The target is a late embryogenesis abundant protein LEA-2 subgroup domain-containing protein from Methanolacinia.

Target sequence: MQESKEPSIEIASVGIGDIGIESTTLNVTLSVHNPMPIGGTLKSVKFSVFLLKENNESFLGDGEKDNVRIEGGGVTRAEIPVKLKNAAVISAAGGLIGGDLDIVVRGTAAVDLKIAAPEIPFEKKVKINGFLKG

Starting nanobody, numbered sequentially: QVQLVESGGGLVQPGGSLRLSCAASGFTISSKIMSWVRQAPGEGFEWVSSILPDGEVVDGDSAKGRFTTSRDDAKNTLYLQMSNLQPEDTGVYYCATLPLLFFRGGKVSWGQGTQVTVSS

Modelled complex:
């Protein structure tokens, strides 16, 4: 029984982008569901990416994006890059040999729908398969 | 073709020292993240340390204060200087290329390993 008129925000995917010498890009894709028939604006999205290991979170990087148009009565996707320092990932993961990485994305989005301007928190744990299996 | 050959292992008494070497061929060692990984009898793999292309070293808990990772680019060789060895350091030590990865399906190159045994 869904009766909410509020927009909802989900993390649709987290993908690996460019891999550089010092840094690696994560591409975080958000899905914004707008139940209102009138479009609006995703004024701002701000979030942090953490590695979750043994009940501990280690900060990996931030992402943000402003002024994304939101369609009425539908889903809008926004891809937001996050730059991660390679040394920080290795340090936080403890070298993470043979395992998958659990990433937590946590943030808020300010949505302007003309008749309402909610700030919507979002959080999702995402598993990224590791490259080394033991 | 990529090859990694570890050497320098052996039997030492508790408190002893060893220097492990990993000779690389088929690629430039400074172009990759290089790691030391070990496996104790009956256990899974344990990450020991990594050195990044820019020379930054990241140590795991087992290496901190006792082990030093270094790289000689002219010799294309990775080193692990181990000191104050204890029985729990016993295992097979591997040199590996570890692409910095969240990648599924990325291929890690491993050496064949060198045995370190710490026993009286």
């Amino acid at each position: 029984m869904q009766e909410s008129k509020e927009p909802s925000i989900e993390i649709a995917s987290v993908g690996i982008g460019d891999i550089g010498i010092e840094s690696t890009t994560l591409n975080v894709t958000l899905s914004v569901h707008n139940p209102m028939p009138i479009g609006g604006t995703l004024k701002s999205v701000k979030f942090s990416v953490f590695l979750l290991k043994e009940n501990n979170e280690s900060f990996l990087g931030d992402g943000e994006k402003d002024n994304v148009r939101i369609e009425g009565g539908g889903v809008t996707r926004a891809e937001i890059p996050v730059k991660l320092k390679n040394a920080a990932v290795i340090s936080a993961a403890g070298g993470l040999i043979g395992g998958d990485l659990d990433i937590v994305v946590r943030g808020t989005a300010a949505v302007d729908l003309k008749i309402a301007a909610p700030e919507i928190p979002f959080e999702k744990k995402v598993k990224i398969n590791g490259f080394l299996k033991g | 073709q990529v090859q990694l050959v570890e050497s320098g292992g052996g039997l030492v008494q508790p408190g002893g020292s060893l220097r492990l070497s990993c000779a690389a061929s088929g690629f430039t060692i400074s172009s990759k993240i290089m790691s030391w990984v070990r496996q104790a009898p009956g256990e899974g793999f344990e990450w020991v340390s990594s050195i990044l292309p820019d020379g930054e070293v990241v140590d795991g808990d087992s290496a901190k204060g006792r082990f030093t990772t270094s790289r000689d680019d002219a010799k294309n060789t990775l080193y692990l200087q181990m000191s104050n060895l204890q029985p729990e350091d016993t295992g097979v030590y591997y040199c590996a290329t570890l692409p910095l990865l969240f990648f599924r399906g990325g291929k890690v190159s491993w050496g064949q390993g060198t045995q370190v045994t710490v026993s009286s």

Every structure here, and every gain, loss or tie, is a computational estimate rather than a measurement.

The first trial is p.Ser50His/p.Leu52Lys/p.Leu100Met. Binder Ser50 grazes target Ile90, while Leu52 (CDR2) and Leu100 (CDR3) both lie against helix residues Asn86 and Ile90. The variant ranks lower than the starting design and cannot be placed reliably. A charge beside hydrophobic Ile90 may be costly, though any of the replacements could be responsible.

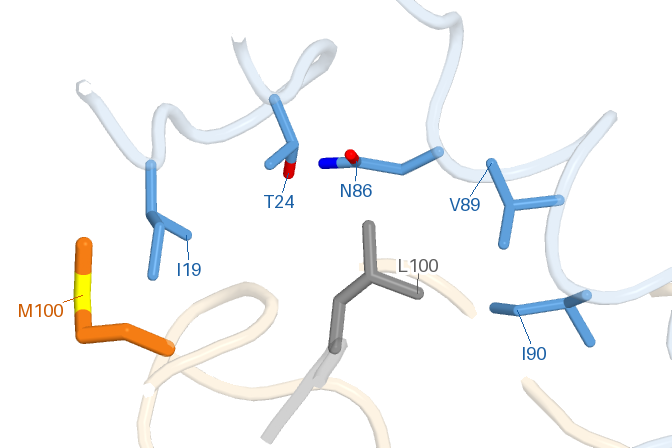
Binder p.Leu100Met, overlaid on the earlier pose near target Asn86 and Ile90, with the old side chain gray, the new one orange and target residues blue. Only one of the repeated predictions is pictured each time, with dashes for its possible hydrogen bonds; the text follows the consensus of the predictions, so the two can differ.

Next comes p.Ile33Asp/p.Leu98Arg/p.Leu100Met. Binder Ile33 (CDR1) and Leu100 meet target Ile90, and Leu98 (CDR3) meets target Leu132. The combination is computed to be unfavorable. Its pose is uncertain, but putting charges against nonpolar partners is a plausible liability.

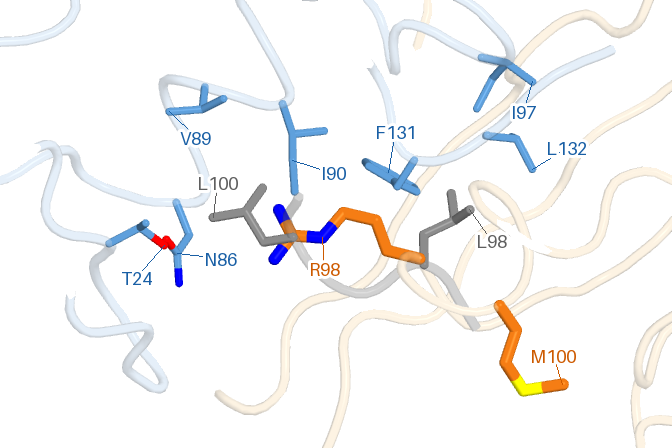
Binder p.Leu98Arg/p.Leu100Met, overlaid on the earlier pose near target Ile90 and Leu132.

In p.Ser50Ile/p.Glu56Asp/p.Phe103Ile, binder Ser50 and Glu56 start with only glancing contacts, to target Ile90 and Ala87, while Phe103 (CDR3) rests on target Ile16. This design ranks lower. Without a dependable complex, the cause stays open.

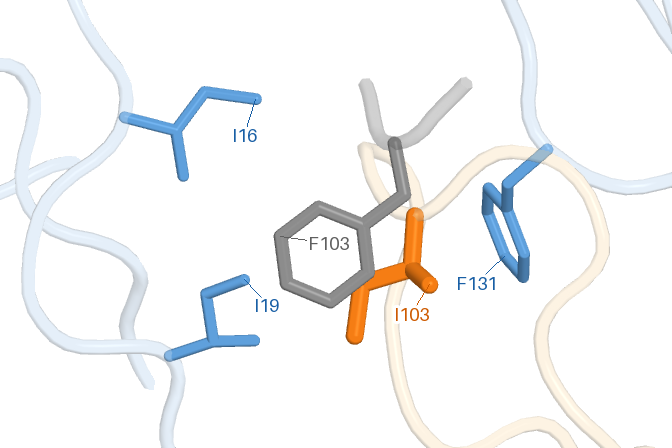
Binder p.Phe103Ile with target Ile16, Ile19 and Phe131.

The trial p.Ile29Leu/p.Asp54Asn/p.Arg104Pro spans all three CDRs. Binder Ile29 has no lasting contact, Asp54 sits near the like charge of target Glu22, and Arg104 brushes target Asn129. The ranking is essentially unchanged, so the starting design remains the current lead. Asn54 hydrogen-bonds to Glu22, but contacts with target Ile16 and Leu132 are lost, and these effects may cancel.

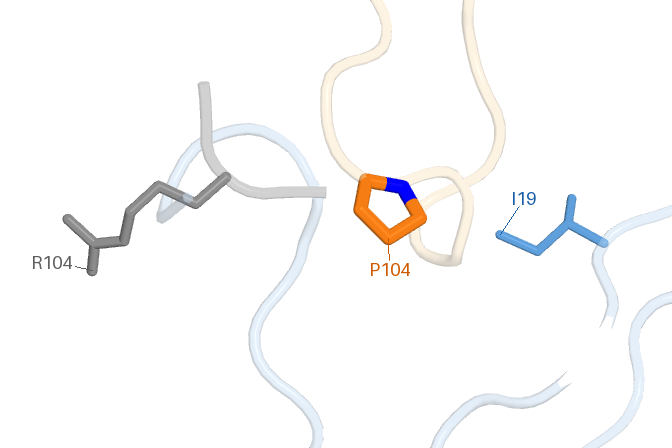
Binder p.Arg104Pro near target Ile19, with the old binder overlaid on the new pose.

With p.Leu101Pro, the sole replacement is a CDR3 leucine that lies on target Ile19. The variant ranks higher and becomes the current lead. Pro101 nestles against target Asn86, Val89 and Leu96. Its neighbors settle differently too: binder Pro99 reaches target Phe131, Leu100 takes over Ile19, and Phe102 gains Thr24, although Phe103 leaves Ile16. Proline restricts the backbone, so it probably holds the loop in a shape that suits this nonpolar surface.

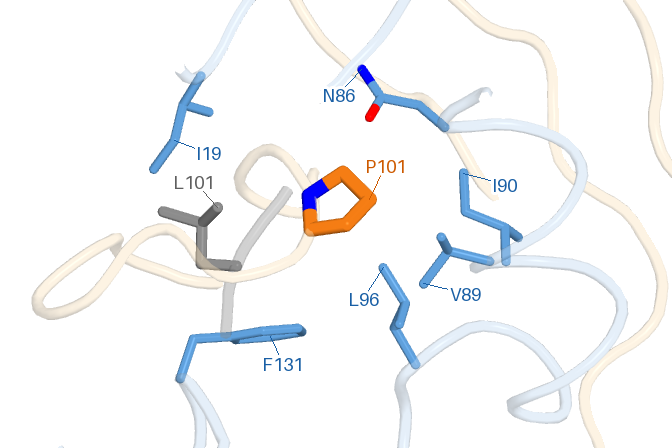
Binder p.Leu101Pro among target Ile19, Asn86, Val89 and Leu96.

On that background comes p.Asp54Asn/p.Leu100Ile/p.Pro101Gly. Binder Asp54 touches target Glu22, Leu100 covers Ile19, and Pro101 holds its place against the helix. The result is computed to be unfavorable, and no trustworthy pose emerges. Glycine gives up both the rigidity and the packing of proline, making it the likeliest culprit.

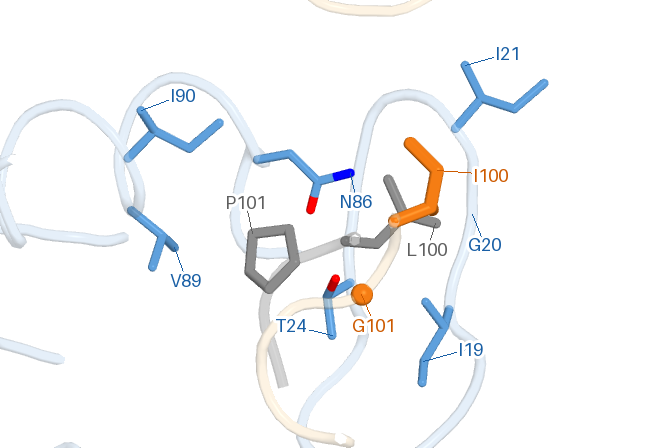
Binder p.Leu100Ile/p.Pro101Gly near target Ile19, Asn86 and Val89.

The next trial is p.Val58Tyr/p.Phe102Lys/p.Gly106Val. Binder Val58 (CDR2) sits on target Ala87 and Ser91, and Gly106 has no stable partner. Binder Phe102 fills a pocket lined by target Ile16, Thr24, Leu84, Val89, Leu101, Ile103 and Ile128. The design ranks far lower, with no reliable placement. Burying lysine in so greasy a pocket would be expensive, though the other replacements may contribute.

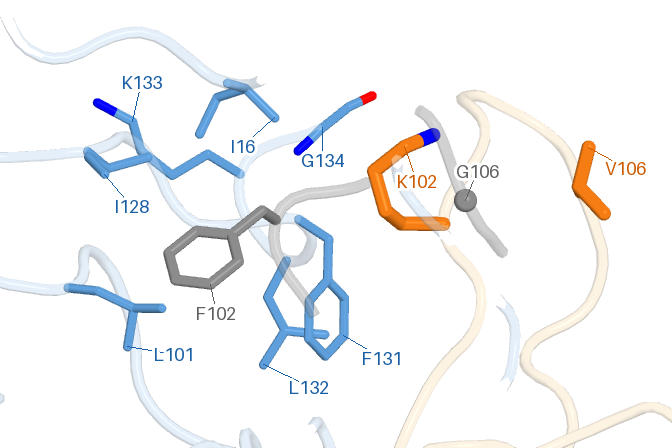
Binder p.Phe102Lys/p.Gly106Val, overlaid on the earlier pose near target Ile16, Leu101, Ile128 and Leu132.

In p.Leu52Tyr/p.Phe102Arg/p.Arg104Leu, the outgoing binder residues are Leu52 on the target helix, Phe102 in the pocket, and Arg104 at the edge of target Asn129. This set is computed to be strongly unfavorable, and its pose is unresolved. Both large drops involve a positive charge at binder position 102, which suggests that the pocket needs a nonpolar occupant, although neither trial isolates it.

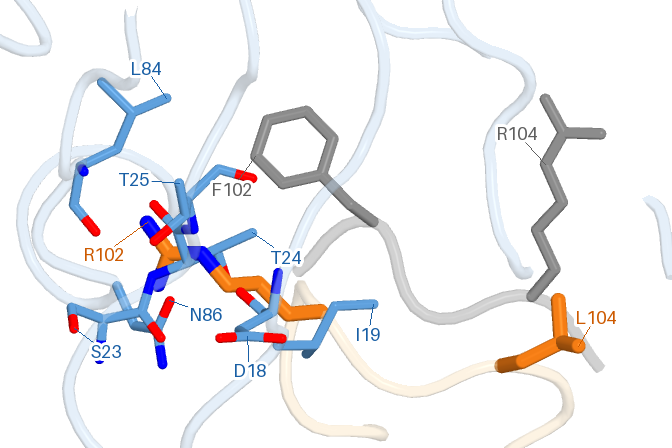
Binder p.Phe102Arg/p.Arg104Leu, overlaid on the earlier pose near target Ile19, Thr24 and Leu84.

The replacement p.Pro53Val alters a CDR2 proline that leans on target Ile21. It ranks lower than the current lead, and the complex becomes uncertain. Valine is also nonpolar, so the ring's shape or its restraint on the backbone is probably what counts.

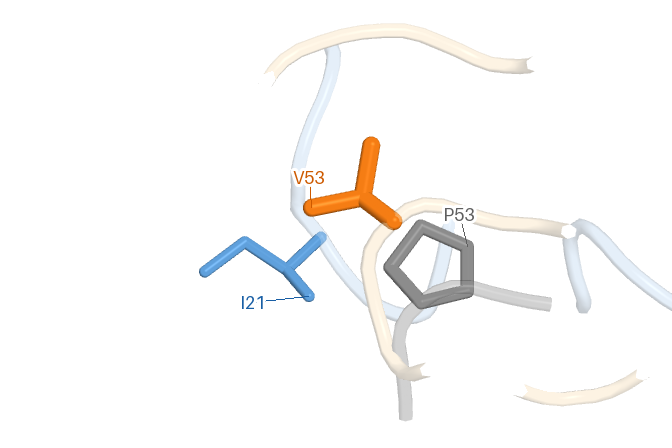
Binder p.Pro53Val beside target Ile21.

Within CDR3, p.Leu100Pro/p.Phe103Asp/p.Val108Met changes Leu100 and Phe103, both now on target Ile19, and Val108, which meets target Leu132. The variant ranks higher, and all three replacements are carried forward. Pro100 keeps Ile19, Asp103 only skims the surface, and Met108 spreads across target Ile97, Phe131 and Leu132. Binder Leu98 picks up target Ile90 and Leu96 as Leu52 lets go of Ile90, and Asp54 gains a backbone hydrogen bond to target Glu22. A stiffer loop and methionine's longer reach could each help, but their shares cannot be separated.

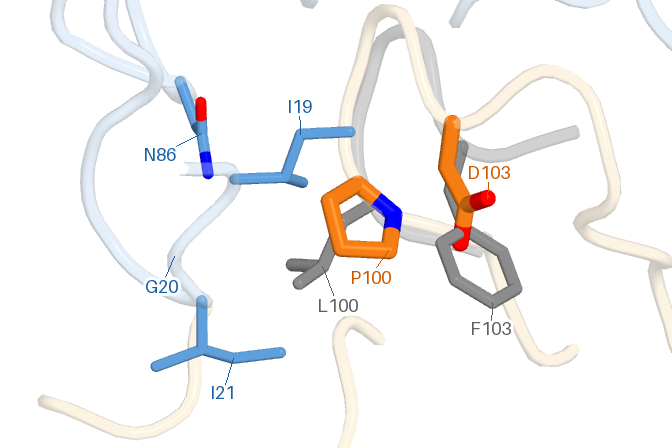
Binder p.Leu100Pro/p.Phe103Asp near target Ile19, Gly20, Ile21 and Asn86.

Then comes p.Pro99Lys/p.Asp103Asn/p.Gly106Pro. Binder Pro99 rests on target Phe131, which Asp103 and Gly106 touch only lightly. The design ranks far below the current lead and has no convincing pose. Removing one proline and adding another where glycine allowed freedom may distort CDR3.

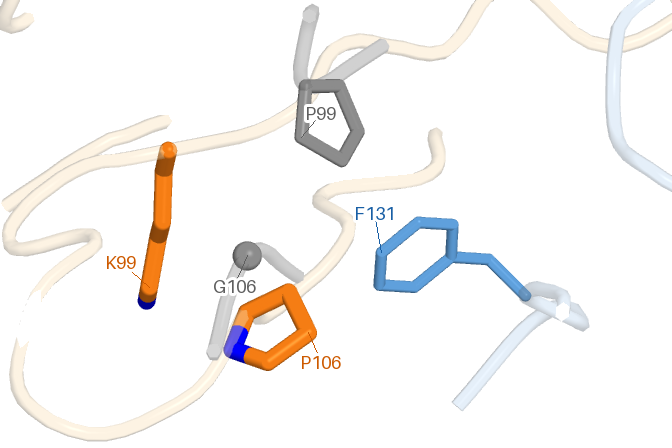
Binder p.Pro99Lys/p.Gly106Pro, overlaid on the earlier pose beside target Phe131.

In p.Asp54Gly/p.Leu98Asn/p.Arg104Gln, binder Asp54 begins hydrogen-bonded to target Glu22 despite their like charges, Leu98 lies on Ile90 and Leu96, and Arg104 lies on Ile16. The combination is computed to be favorable and becomes the current lead. Gly54 keeps the backbone hydrogen bond without the repulsion. Gln104 retains Ile16, packs against target Asn129 and hydrogen-bonds to its backbone, while Asn98 makes only light contact and Asp103 settles on target Ile19. Charge relief and the new bond may outweigh the lost leucine packing, though no replacement earns the credit alone.

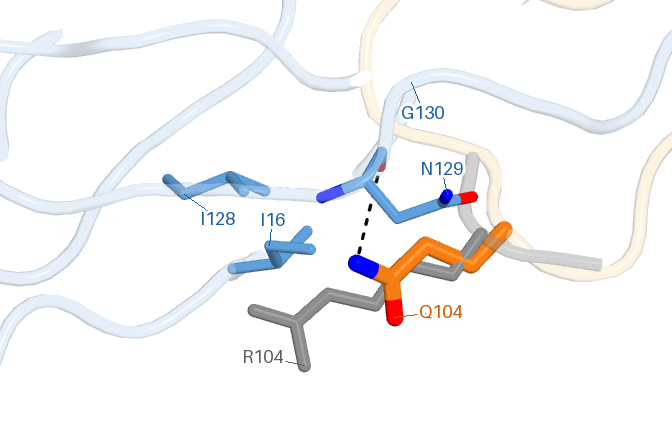
Binder p.Arg104Gln with target Ile16, Ile128, Asn129 and Gly130.

The trial p.Ser31Phe changes a CDR1 serine that has no consistent contact with the target. It ranks higher and is kept. Phe31 makes no steady contact either. Elsewhere, binder Met108 pairs backbone to backbone with target Leu132 and packs on Lys133, and framework Trp110 hydrogen-bonds to the Lys133 backbone. The effect appears indirect, and the contacts do not reveal how it arises.

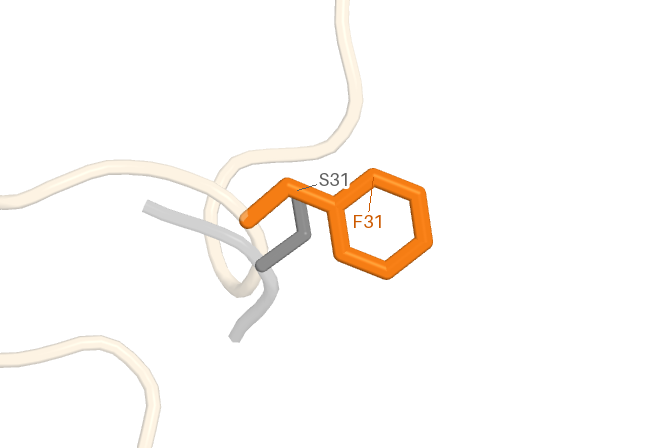
Binder p.Ser31Phe, with no target residue close enough to be drawn.

With p.Gln104Ser, the binder exchanges the glutamine that spans target Ile16 and Asn129. The change is computed to be unfavorable. Ser104 still touches Asn129 but loses Ile16 and the hydrogen bond. Also gone are the hydrogen bonds from binder Asn98 to target Leu96 and from Gly106 to Leu132, along with Lys107's contact with Gly134. Serine seems too short to bridge the site, which may loosen the surrounding loop.

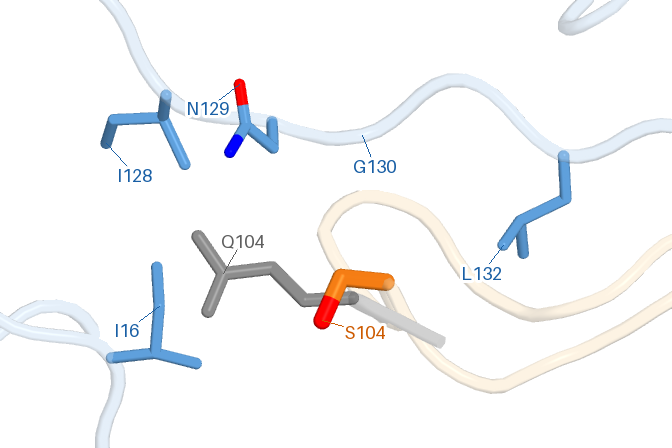
Binder p.Gln104Ser with target Ile16, Asn129 and Leu132.

The replacement p.Pro99Thr alters the CDR3 proline resting on target Phe131. The variant ranks far lower. Thr99 merely grazes target Leu132, framework Phe45 loses target Lys133, and binder Leu52 and Gly54 both lose Glu22. Such distant losses suggest that Pro99 helps seat the whole binder, consistent with the drop in the trial containing lysine here.

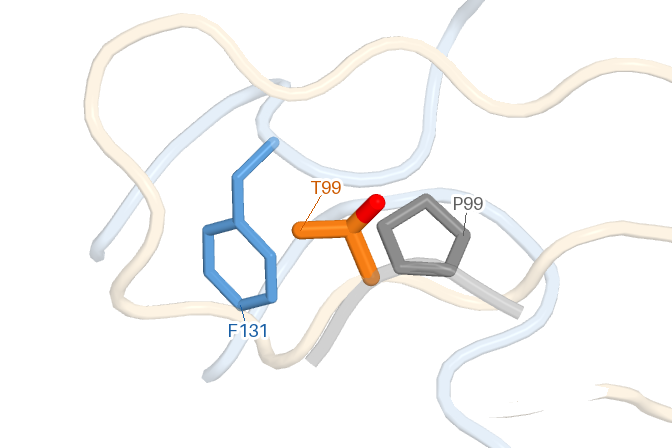
Binder p.Pro99Thr beside target Phe131.

The best design overall carries p.Ser31Phe/p.Asp54Gly/p.Leu98Asn/p.Leu100Pro/p.Leu101Pro/p.Phe103Asp/p.Arg104Gln/p.Val108Met. It ranks far higher than the start, and its interface is predicted with confidence.

Its sequence is: QVQLVESGGGLVQPGGSLRLSCAASGFTISFKIMSWVRQAPGEGFEWVSSILPGGEVVDGDSAKGRFTTSRDDAKNTLYLQMSNLQPEDTGVYYCATNPPPFDQGGKMSWGQGTQVTVSS

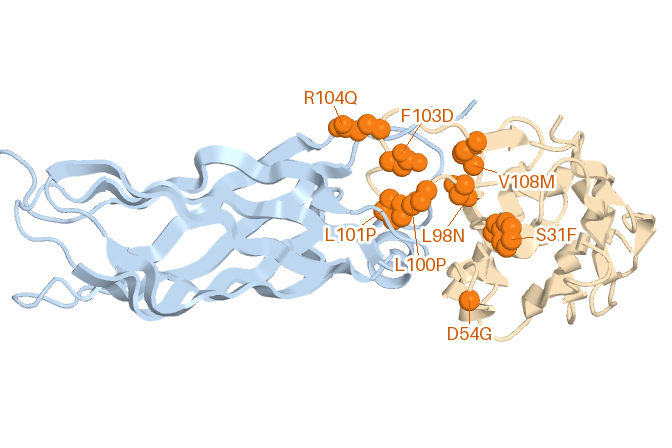
The whole final complex, with the target pale blue, the binder pale orange and the side chains that differ from the start as orange spheres.

For this target, the predictions favor a hydrophobic anchor on a stiff CDR3. Binder Phe102 fills the pocket between the target's strands and helix, while Pro99, Pro100 and Pro101 meet target Phe131, Ile19 and Val89, respectively. Nonpolar binder residues Ile33, Trp47, Leu52 and Val58 cover the helix around Ala87 and Ile90, and Pro53 sits on target Ile21.

Around this core, the models favor hydrogen bonds to the target's backbone: from binder Asn98 to Leu96, from Gln104 to Asn129, from Gly106 and Met108 to Leu132, and from Trp110 to Lys133. Binder position 104 seems to want a polar side chain with reach, position 108 a long nonpolar one, and position 54 an uncharged residue beside target Glu22. Phe31 helps for reasons that remain unclear.

Single replacements argue against giving up the binder's prolines at 53, 99 and 101, or shortening Gln104 to serine. Combined ones argue, less directly, against placing charges in the Phe102 pocket or next to target Ile90.